Mutating a nanobody against a bacterial gamma-butyrobetaine hydroxylase-like domain

The target was a bacterial gamma-butyrobetaine hydroxylase-like N-terminal domain-containing protein: MKITTISIFMSDLAIAWDDQTSGVIELKKLRKLCPCAFCSGEKDVFGNVYKGKRTLSENSYRLLRFEKVGLYGIRLFWADGHHDGIYTYEMLKSLTENEN

The starting binder was a nanobody: EVQLVESGGRLVRTGGSLRLSCAASGSTSDITIMGWFRQAPGKEREVVALIVVPFGSIWHADFVKGRFTISRDNAKNTVYLQMNSLKPEDTAVYYCAAHVGDSQGPYWGQGTQVTVSS

Modelled complex:
């Protein structure tokens, strides 16, 4: 599956998919669930969360832009300078379904 | 460049209905999403409903599901928000927004005031 539209609306990310479905994900949720090694931990897929060394601020939840990565995901660029997370299309689709 | 003009906001009673309109003009051929946001006094602006162009997929926030419906008239580049079963907590300035392509942020209208009295 592919994303056909991504739009940043202040505190939410709106996504449309090639199967004609769409959804909205809160930016705070995306940041809290960032899949990078620093945010999620190297062994930490299943529960033990070591927050990265960064203190989160209001800028940690403000999304500046995104870039597509291969054919499978996007990288998010946050106002605090964090950009290490690659969010797969599968993860994004799952998050939009859980929001509604 | 896109300009958005909202209309239809007014005072209504609890339980009443109201229809908001948003007309888009200018370089509208690349609009990919349109939607409605609202901002109550002392609160942050929040998303109410979105509609994806061209296939028309819609999304509504949970707090309005079953009461509000977004729709679009392609021929007029106009989106609507049908608001039913209005509550005092729906009182806010309602803003239309449009996203154009991948690289531009949203364009915003000036807002239209909706006031719901008890």
């Amino acid at each position: 599956m592919k994303i056909t539209t991504i739009s940043i609306f202040m505190s939410d990310l709106a996504i449309a998919w090639d199967d004609q479905t769409s959804g909205v994900i809160e930016l705070k949720k995306l940041r809290k669930l960032c899949p990078c090694a620093f945010c999620s931990g190297e062994k930490d897929v299943f529960g033990n969360v070591y927050k990265g060394k960064r203190t989160l601020s209001e800028n940690s939840y403000r999304l500046l832009r995104f870039e597509k990565v291969g054919l499978y995901g996007i990288r998010l660029f946050w106002a605090d300078g964090h950009h290490d997370g690659i969010y797969t299309y599968e993860m994004l689709k799952s998050l939009t379904e859980n929001e509604n | 460049e896109v300009q958005l003009v909202e209309s239809g906001g007014r005072l209504v009673r609890t339980g009443g209905s109201l229809r908001l309109s948003c007309a888009a003009s200018g370089s509208t051929s690349d609009i990919t999403i349109m939607g409605w946001f609202r901002q109550a006094p002392g609160k942050e602006r929040e998303v109410v409903a979105l509609i994806v162009v061209p296939f028309g997929s819609i999304w509504h926030a949970d707090f309005v599901k079953g009461r509000f419906t977004i729709s679009r008239d392609n021929a007029k580049n106009t989106v609507y928000l049908q608001m039913n079963s209005l509550k005092p907590e729906d009182t806010a300035v309602y803003y239309c927004a449009a996203h154009v392509g991948d690289s531009q942020g949203p364009y915003w209208g000036q807002g239209t005031q909706v006031t719901v009295s008890s």

Numbering runs sequentially along each chain and follows no antibody scheme. All structures and binding outcomes here came from computational prediction, and none was measured.

The site lay mostly on the target's strands. Target F9 was surrounded by binder I33 in CDR1, F37 in the framework, and A97, H99 and P106 in CDR3, while binder R45 and W108 met target M10. The binder's CDR2 loop covered target A16, Q20 and S22 through V24. Each step mutated the best design so far, initially the starting nanobody.

The binder with T32D+I33L+H99S+P106L was predicted to bind more weakly than the start. Its L33 and L106 kept their predecessors' partners, and D32 pressed closer to target T5. Binder H99 had rested on target S7 and F9, whereas serine only hydrogen-bonded to S7. Reduced cover over the phenylalanine ring may have contributed, although no single mutation could be blamed.

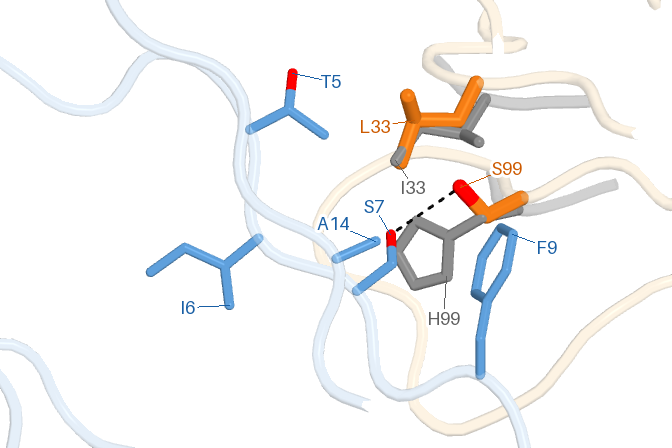
I33L+H99S, with old side chains in gray, new ones in orange, and target residues including T5, S7 and F9 in blue. Here and below, any dashes link polar atoms that lie close in one sampled model; a bond that most other predictions lack is treated as absent in the text.

D102I was evaluated next, and the prediction was unfavorable. The CDR3 aspartate had only grazed target F66, and with hydrophobic isoleucine in its place the binder could not be positioned reliably. So faint a contact did not explain the loss.

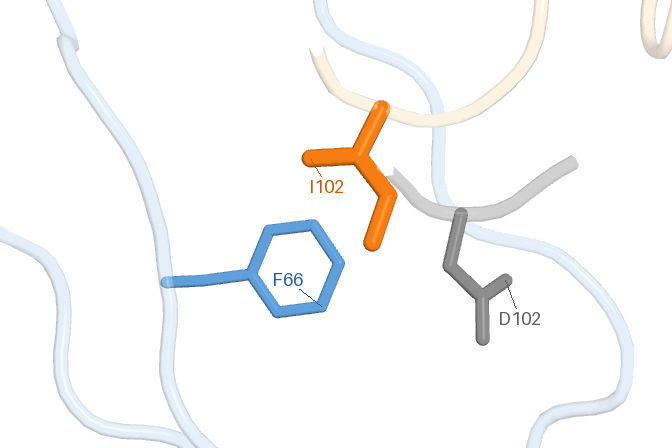
D102I near target F66.

The predicted effect of I33M+S57T+H99L+P106G on binding was negative. Three of the replaced residues had touched target F9, and binder S57 had hydrogen-bonded to target Q20 and S22. Both patches were thus altered at once, and no dependable complex emerged to show which suffered.

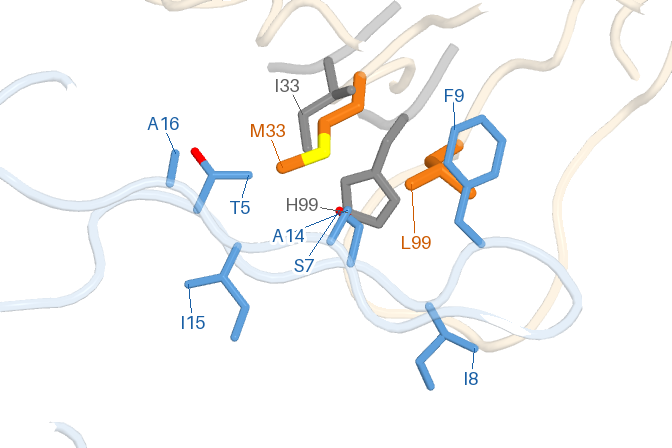
I33M+H99L with target T5, S7, F9 and A14.

Introduced alone, H99I produced a predicted loss in binding. Histidine had lain against target S7 and F9, and the mutant's placement was uncertain. A flat ring with polar nitrogens probably suited this border between a hydroxyl and an aromatic group better than a branched hydrocarbon did. The earlier sets containing serine or leucine here were consistent with that reading.

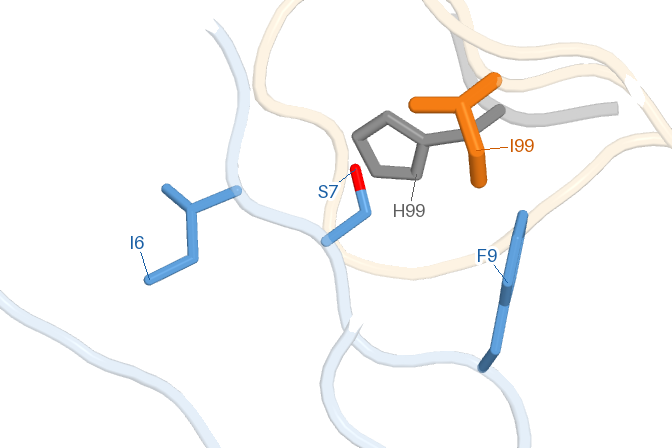
H99I beside target I6, S7 and F9.

S57T+P106A yielded a binder expected to grip about as firmly as the start, which was retained. Binder T57 kept the hydrogen bond to the backbone of target Q20 and touched T21, but lost the bonds to S22. Binder A106 still met target F9. Nearby, binder Q104 gained a backbone-to-backbone hydrogen bond with target I8, contact with R65 and a bond to the F66 backbone. Gains in CDR3 may have balanced losses in CDR2.

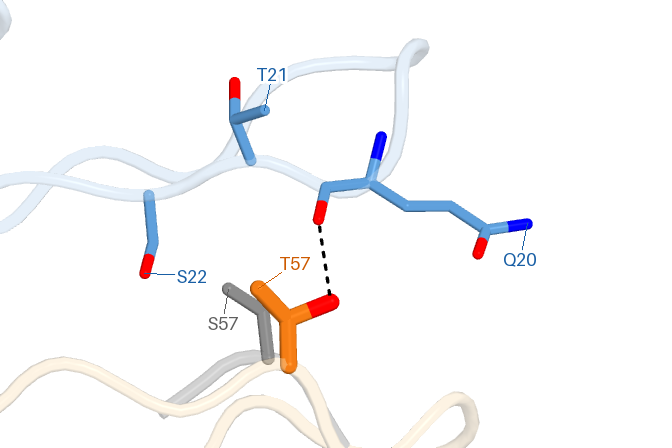
S57T with target Q20, T21 and S22.

For I33G+F55E+S57T+W59F, predicted binding was far lower, and the complex was poorly defined. Glycine removed the side chain that had met target T5 and F9, glutamate put a charge where a ring had touched target Q20, and phenylalanine offered less surface to target G23 and V24. Together these plausibly stripped away much of the nonpolar packing.

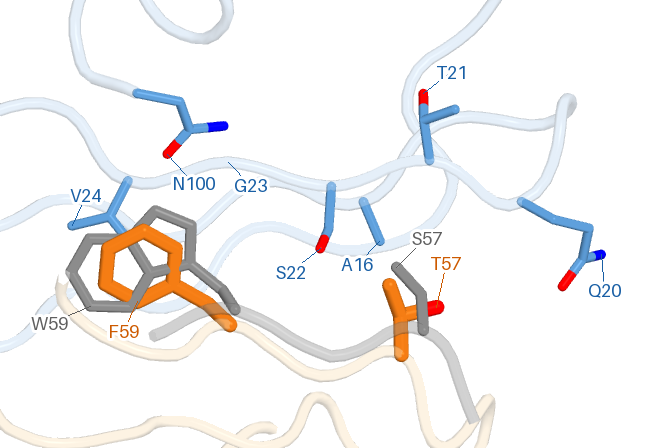
W59F+S57T with target Q20 through V24.

With S57T alone, the binder was predicted to be weaker than the start. Threonine lay against target Q20, T21 and S22 but made none of serine's hydrogen bonds, perhaps because its extra methyl turned the hydroxyl away. This suggested that P106A had offset a cost when the two were paired.

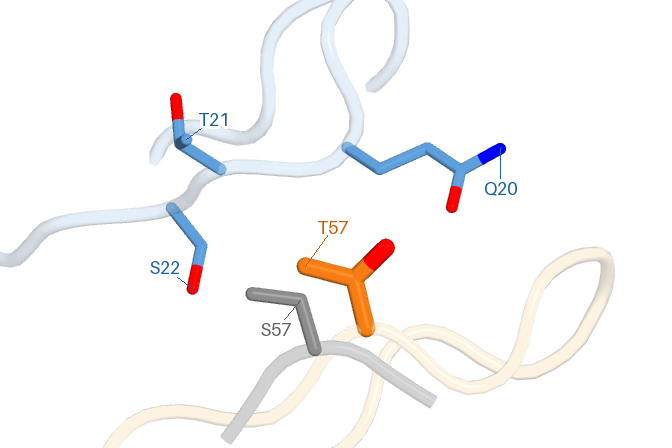
S57T beside target Q20, T21 and S22.

When W59V was evaluated, the prediction was strongly unfavorable. The binder's tryptophan had covered target G23 and V24, and the valine mutant found no convincing placement. Glycine leaves a strand's backbone open to a broad, flat ring, and valine was probably too short to cover that surface. Here one mutation sufficed for a large loss.

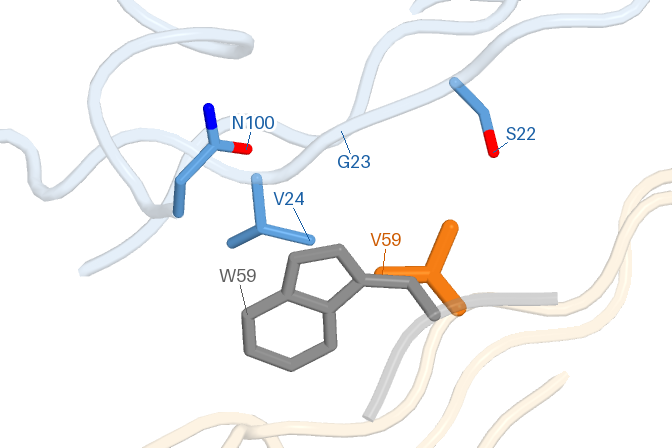
W59V with target S22, G23, V24 and N100.

The computed effect of T32F+I33L+L50P+V52L was strongly negative, with no trustworthy bound structure. The original CDR1 pair had faced target T5, with I33 also on F9, while binder L50 and V52 had met target V24 and A16, respectively. Proline can disrupt a strand by removing a backbone hydrogen-bond donor, and the larger residues at 32 and 52 could have crowded the interface. The step did not separate these possibilities.

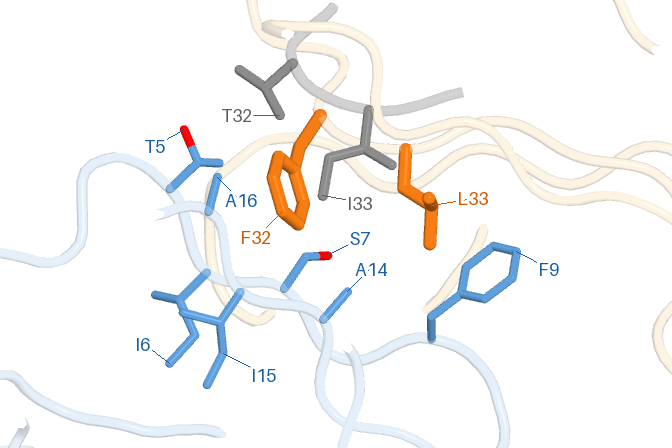
T32F+I33L with target T5, F9 and A16.

Introduced into the starting design, T28V+I33M+G105Q+P106A produced a predicted gain in binding and became the best design so far. Binder M33 kept target T5 and F9 and also reached A14, as a longer, flexible side chain can. Binder Q105 rested on target I8, where glycine had made no lasting contact, while position 28 stayed off the interface.

The backbones of binder Q104 and A106 now both hydrogen-bonded to that of target I8, much as neighboring strands pair. Alanine has the amide hydrogen that proline lacks, which may have allowed this arrangement. Binder Q104 also met target R65, and H99 exchanged its contact with target F9 for a bond to the I6 backbone. The gain could be credited only to the set.

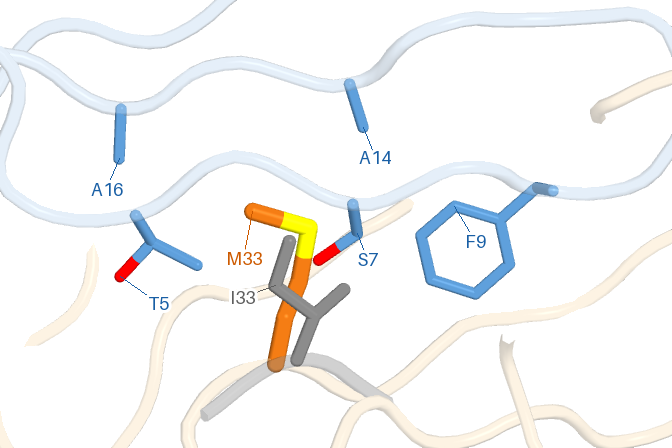
I33M with target T5, F9 and A14.

Adding P54I yielded a binder expected to grip more firmly, and it was carried forward. Neither residue at this CDR2 position touched the target consistently. Elsewhere, binder T32 gained a hydrogen bond to target T5 and M33 extended to target I15 and A16, while S57 lost a bond to target S22. The benefit was presumably indirect, with the loop settling differently once free of proline.

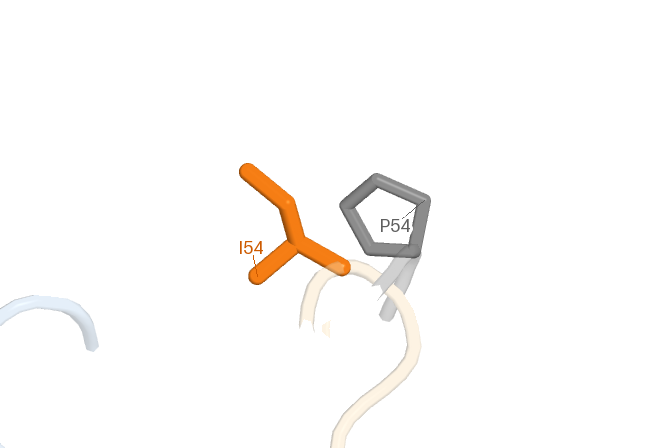
P54I, with no target residue close enough to be drawn.

For T32A+Q104D, predicted binding was lower than for the best design so far. Alanine lacked the hydroxyl for bonding to target T5. Aspartate kept contact with target R65 but lost glutamine's interactions with S7, I8 and F66. Binder M33 and Q105 also lost packing, although H99 gained a bond to target S7. A negative charge beside arginine apparently could not repay these combined losses.

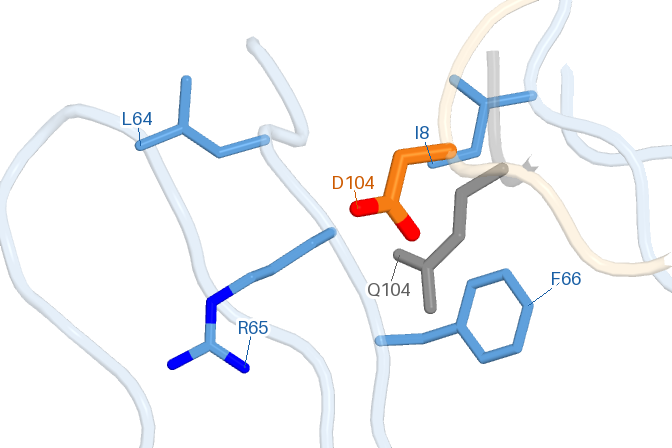
Q104D with target I8, L64, R65 and F66.

The binder with S57L was predicted to be comparable to the best design so far and was not adopted. By now serine only brushed target Q20 and S22, so there was probably little to lose. Leucine settled against target Q20 and T21, while binder M33 slipped off target A16.

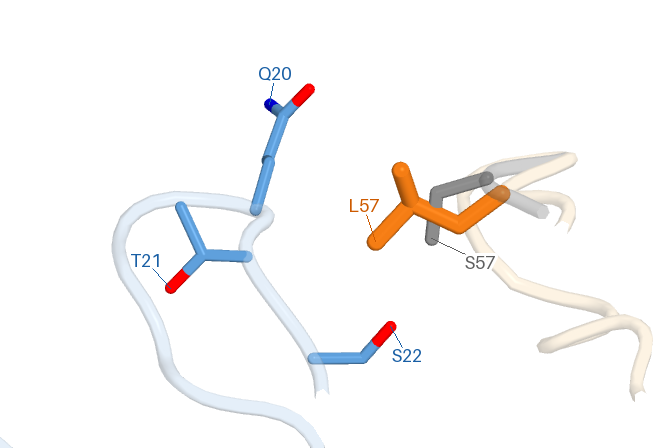
S57L beside target Q20, T21 and S22.

D102G+Q105H received a favorable prediction and was carried forward. Position 102 made no lasting target contact before or after. Binder H105, like the glutamine it replaced, rested on target I8 and hydrogen-bonded to the L64 backbone, and binder H99 regained target F9. Glycine may have eased the CDR3 turn, or histidine may have held the same contacts more rigidly, but neither was tested alone.

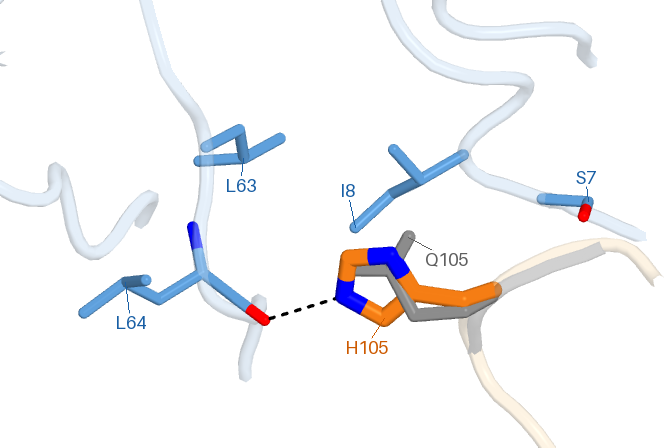
Q105H with target S7, I8, L63 and L64.

The predicted effect of V52L+A106Y was strongly negative, leaving the binding mode unresolved. Binder V52 had fitted against target A16, and A106 had touched target F9 while pairing with the I8 backbone. Both replacements added bulk, so crowding at either site was a reasonable guess.

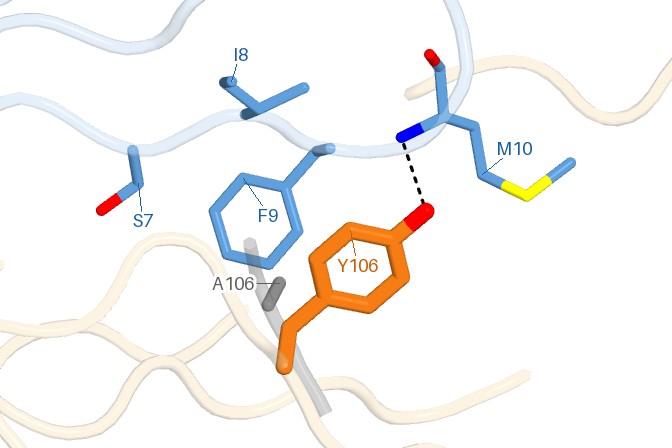
A106Y with target S7 through M10.

Introduced into the best design so far, H105Y+A106G produced a predicted loss in binding. Tyrosine kept histidine's contacts, adding packing against target L64 and a bond to the L63 backbone. Glycine preserved the pairing with target I8 and bonded to S7, but no longer touched F9. Binder M33 also lost target F9, I15 and A16. The extra hydrogen bonds seemingly mattered less than the lost hydrophobic cover.

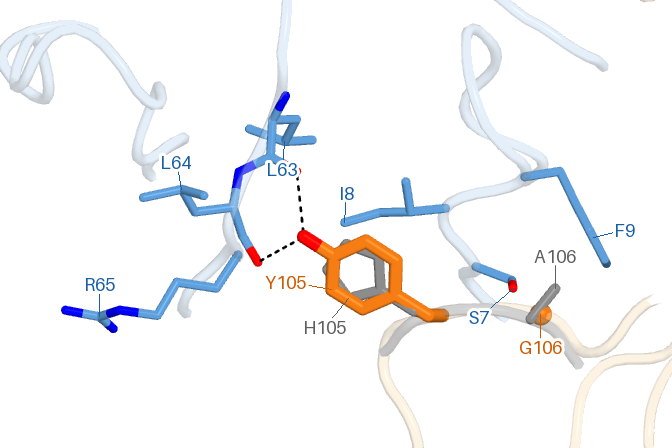
H105Y+A106G with target I8, F9, L63 and L64.

L50Y+V52T+F55Q+H105I yielded a binder expected to grip far less firmly, with no reliable placement. The CDR2 mutations added polarity where hydrophobic residues had met target F9, A16, and T4 and Q20, respectively. Isoleucine at 105 also offered no side-chain hydrogen bond to the target's L64 backbone. Any of these could have contributed.

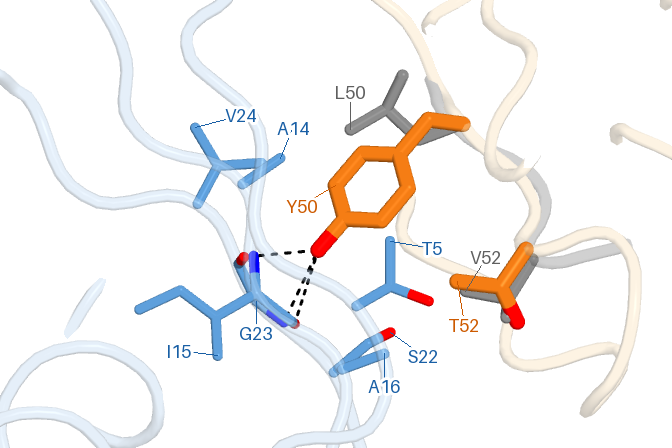
L50Y+V52T with target A14, A16 and V24.

The best design overall carried T28V+I33M+P54I+D102G+G105H+P106A and was predicted to bind far better than the start, with a confidently modelled interface: EVQLVESGGRLVRTGGSLRLSCAASGSVSDITMMGWFRQAPGKEREVVALIVVIFGSIWHADFVKGRFTISRDNAKNTVYLQMNSLKPEDTAVYYCAAHVGGSQHAYWGQGTQVTVSS

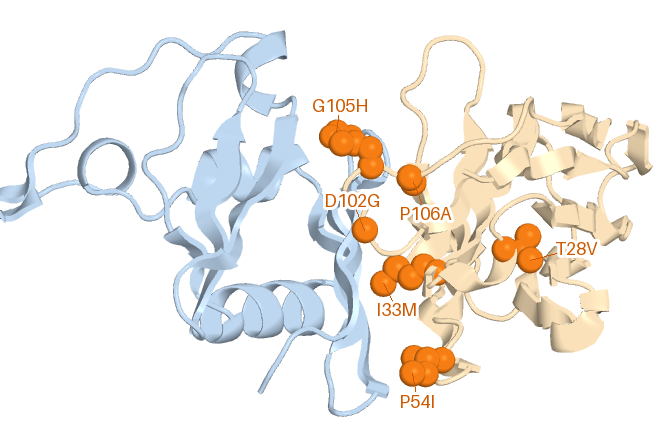
The final complex, with the target in pale blue, the binder in pale orange and side chains that differ from the start as orange spheres.

The predictions favored a binder that enclosed target F9, using M33, F37, L50, A97, H99, A106 and W108. Flexible methionine fitted at 33, and polar, aromatic histidine at 99. They also favored pairing the backbone at binder 104 and 106 with target I8, while the polar side chains of binder Q104 and H105 reached the backbones of target F66 and L64. Alanine at 106 offered both an amide hydrogen and a small contact with F9, whereas leucine, tyrosine and glycine appeared only in losing combinations.

In CDR2, the predictions favored broad tryptophan at 59 over target G23 and V24, and isoleucine over proline at 54. Binder L50, V52 and F55 seemed best left hydrophobic and at their original size, although they were changed only in groups, and neither replacement at 57 helped. The mutations to avoid were those that shrank W59, made H99 aliphatic, uncovered target F9 or broke the backbone pairing with target I8.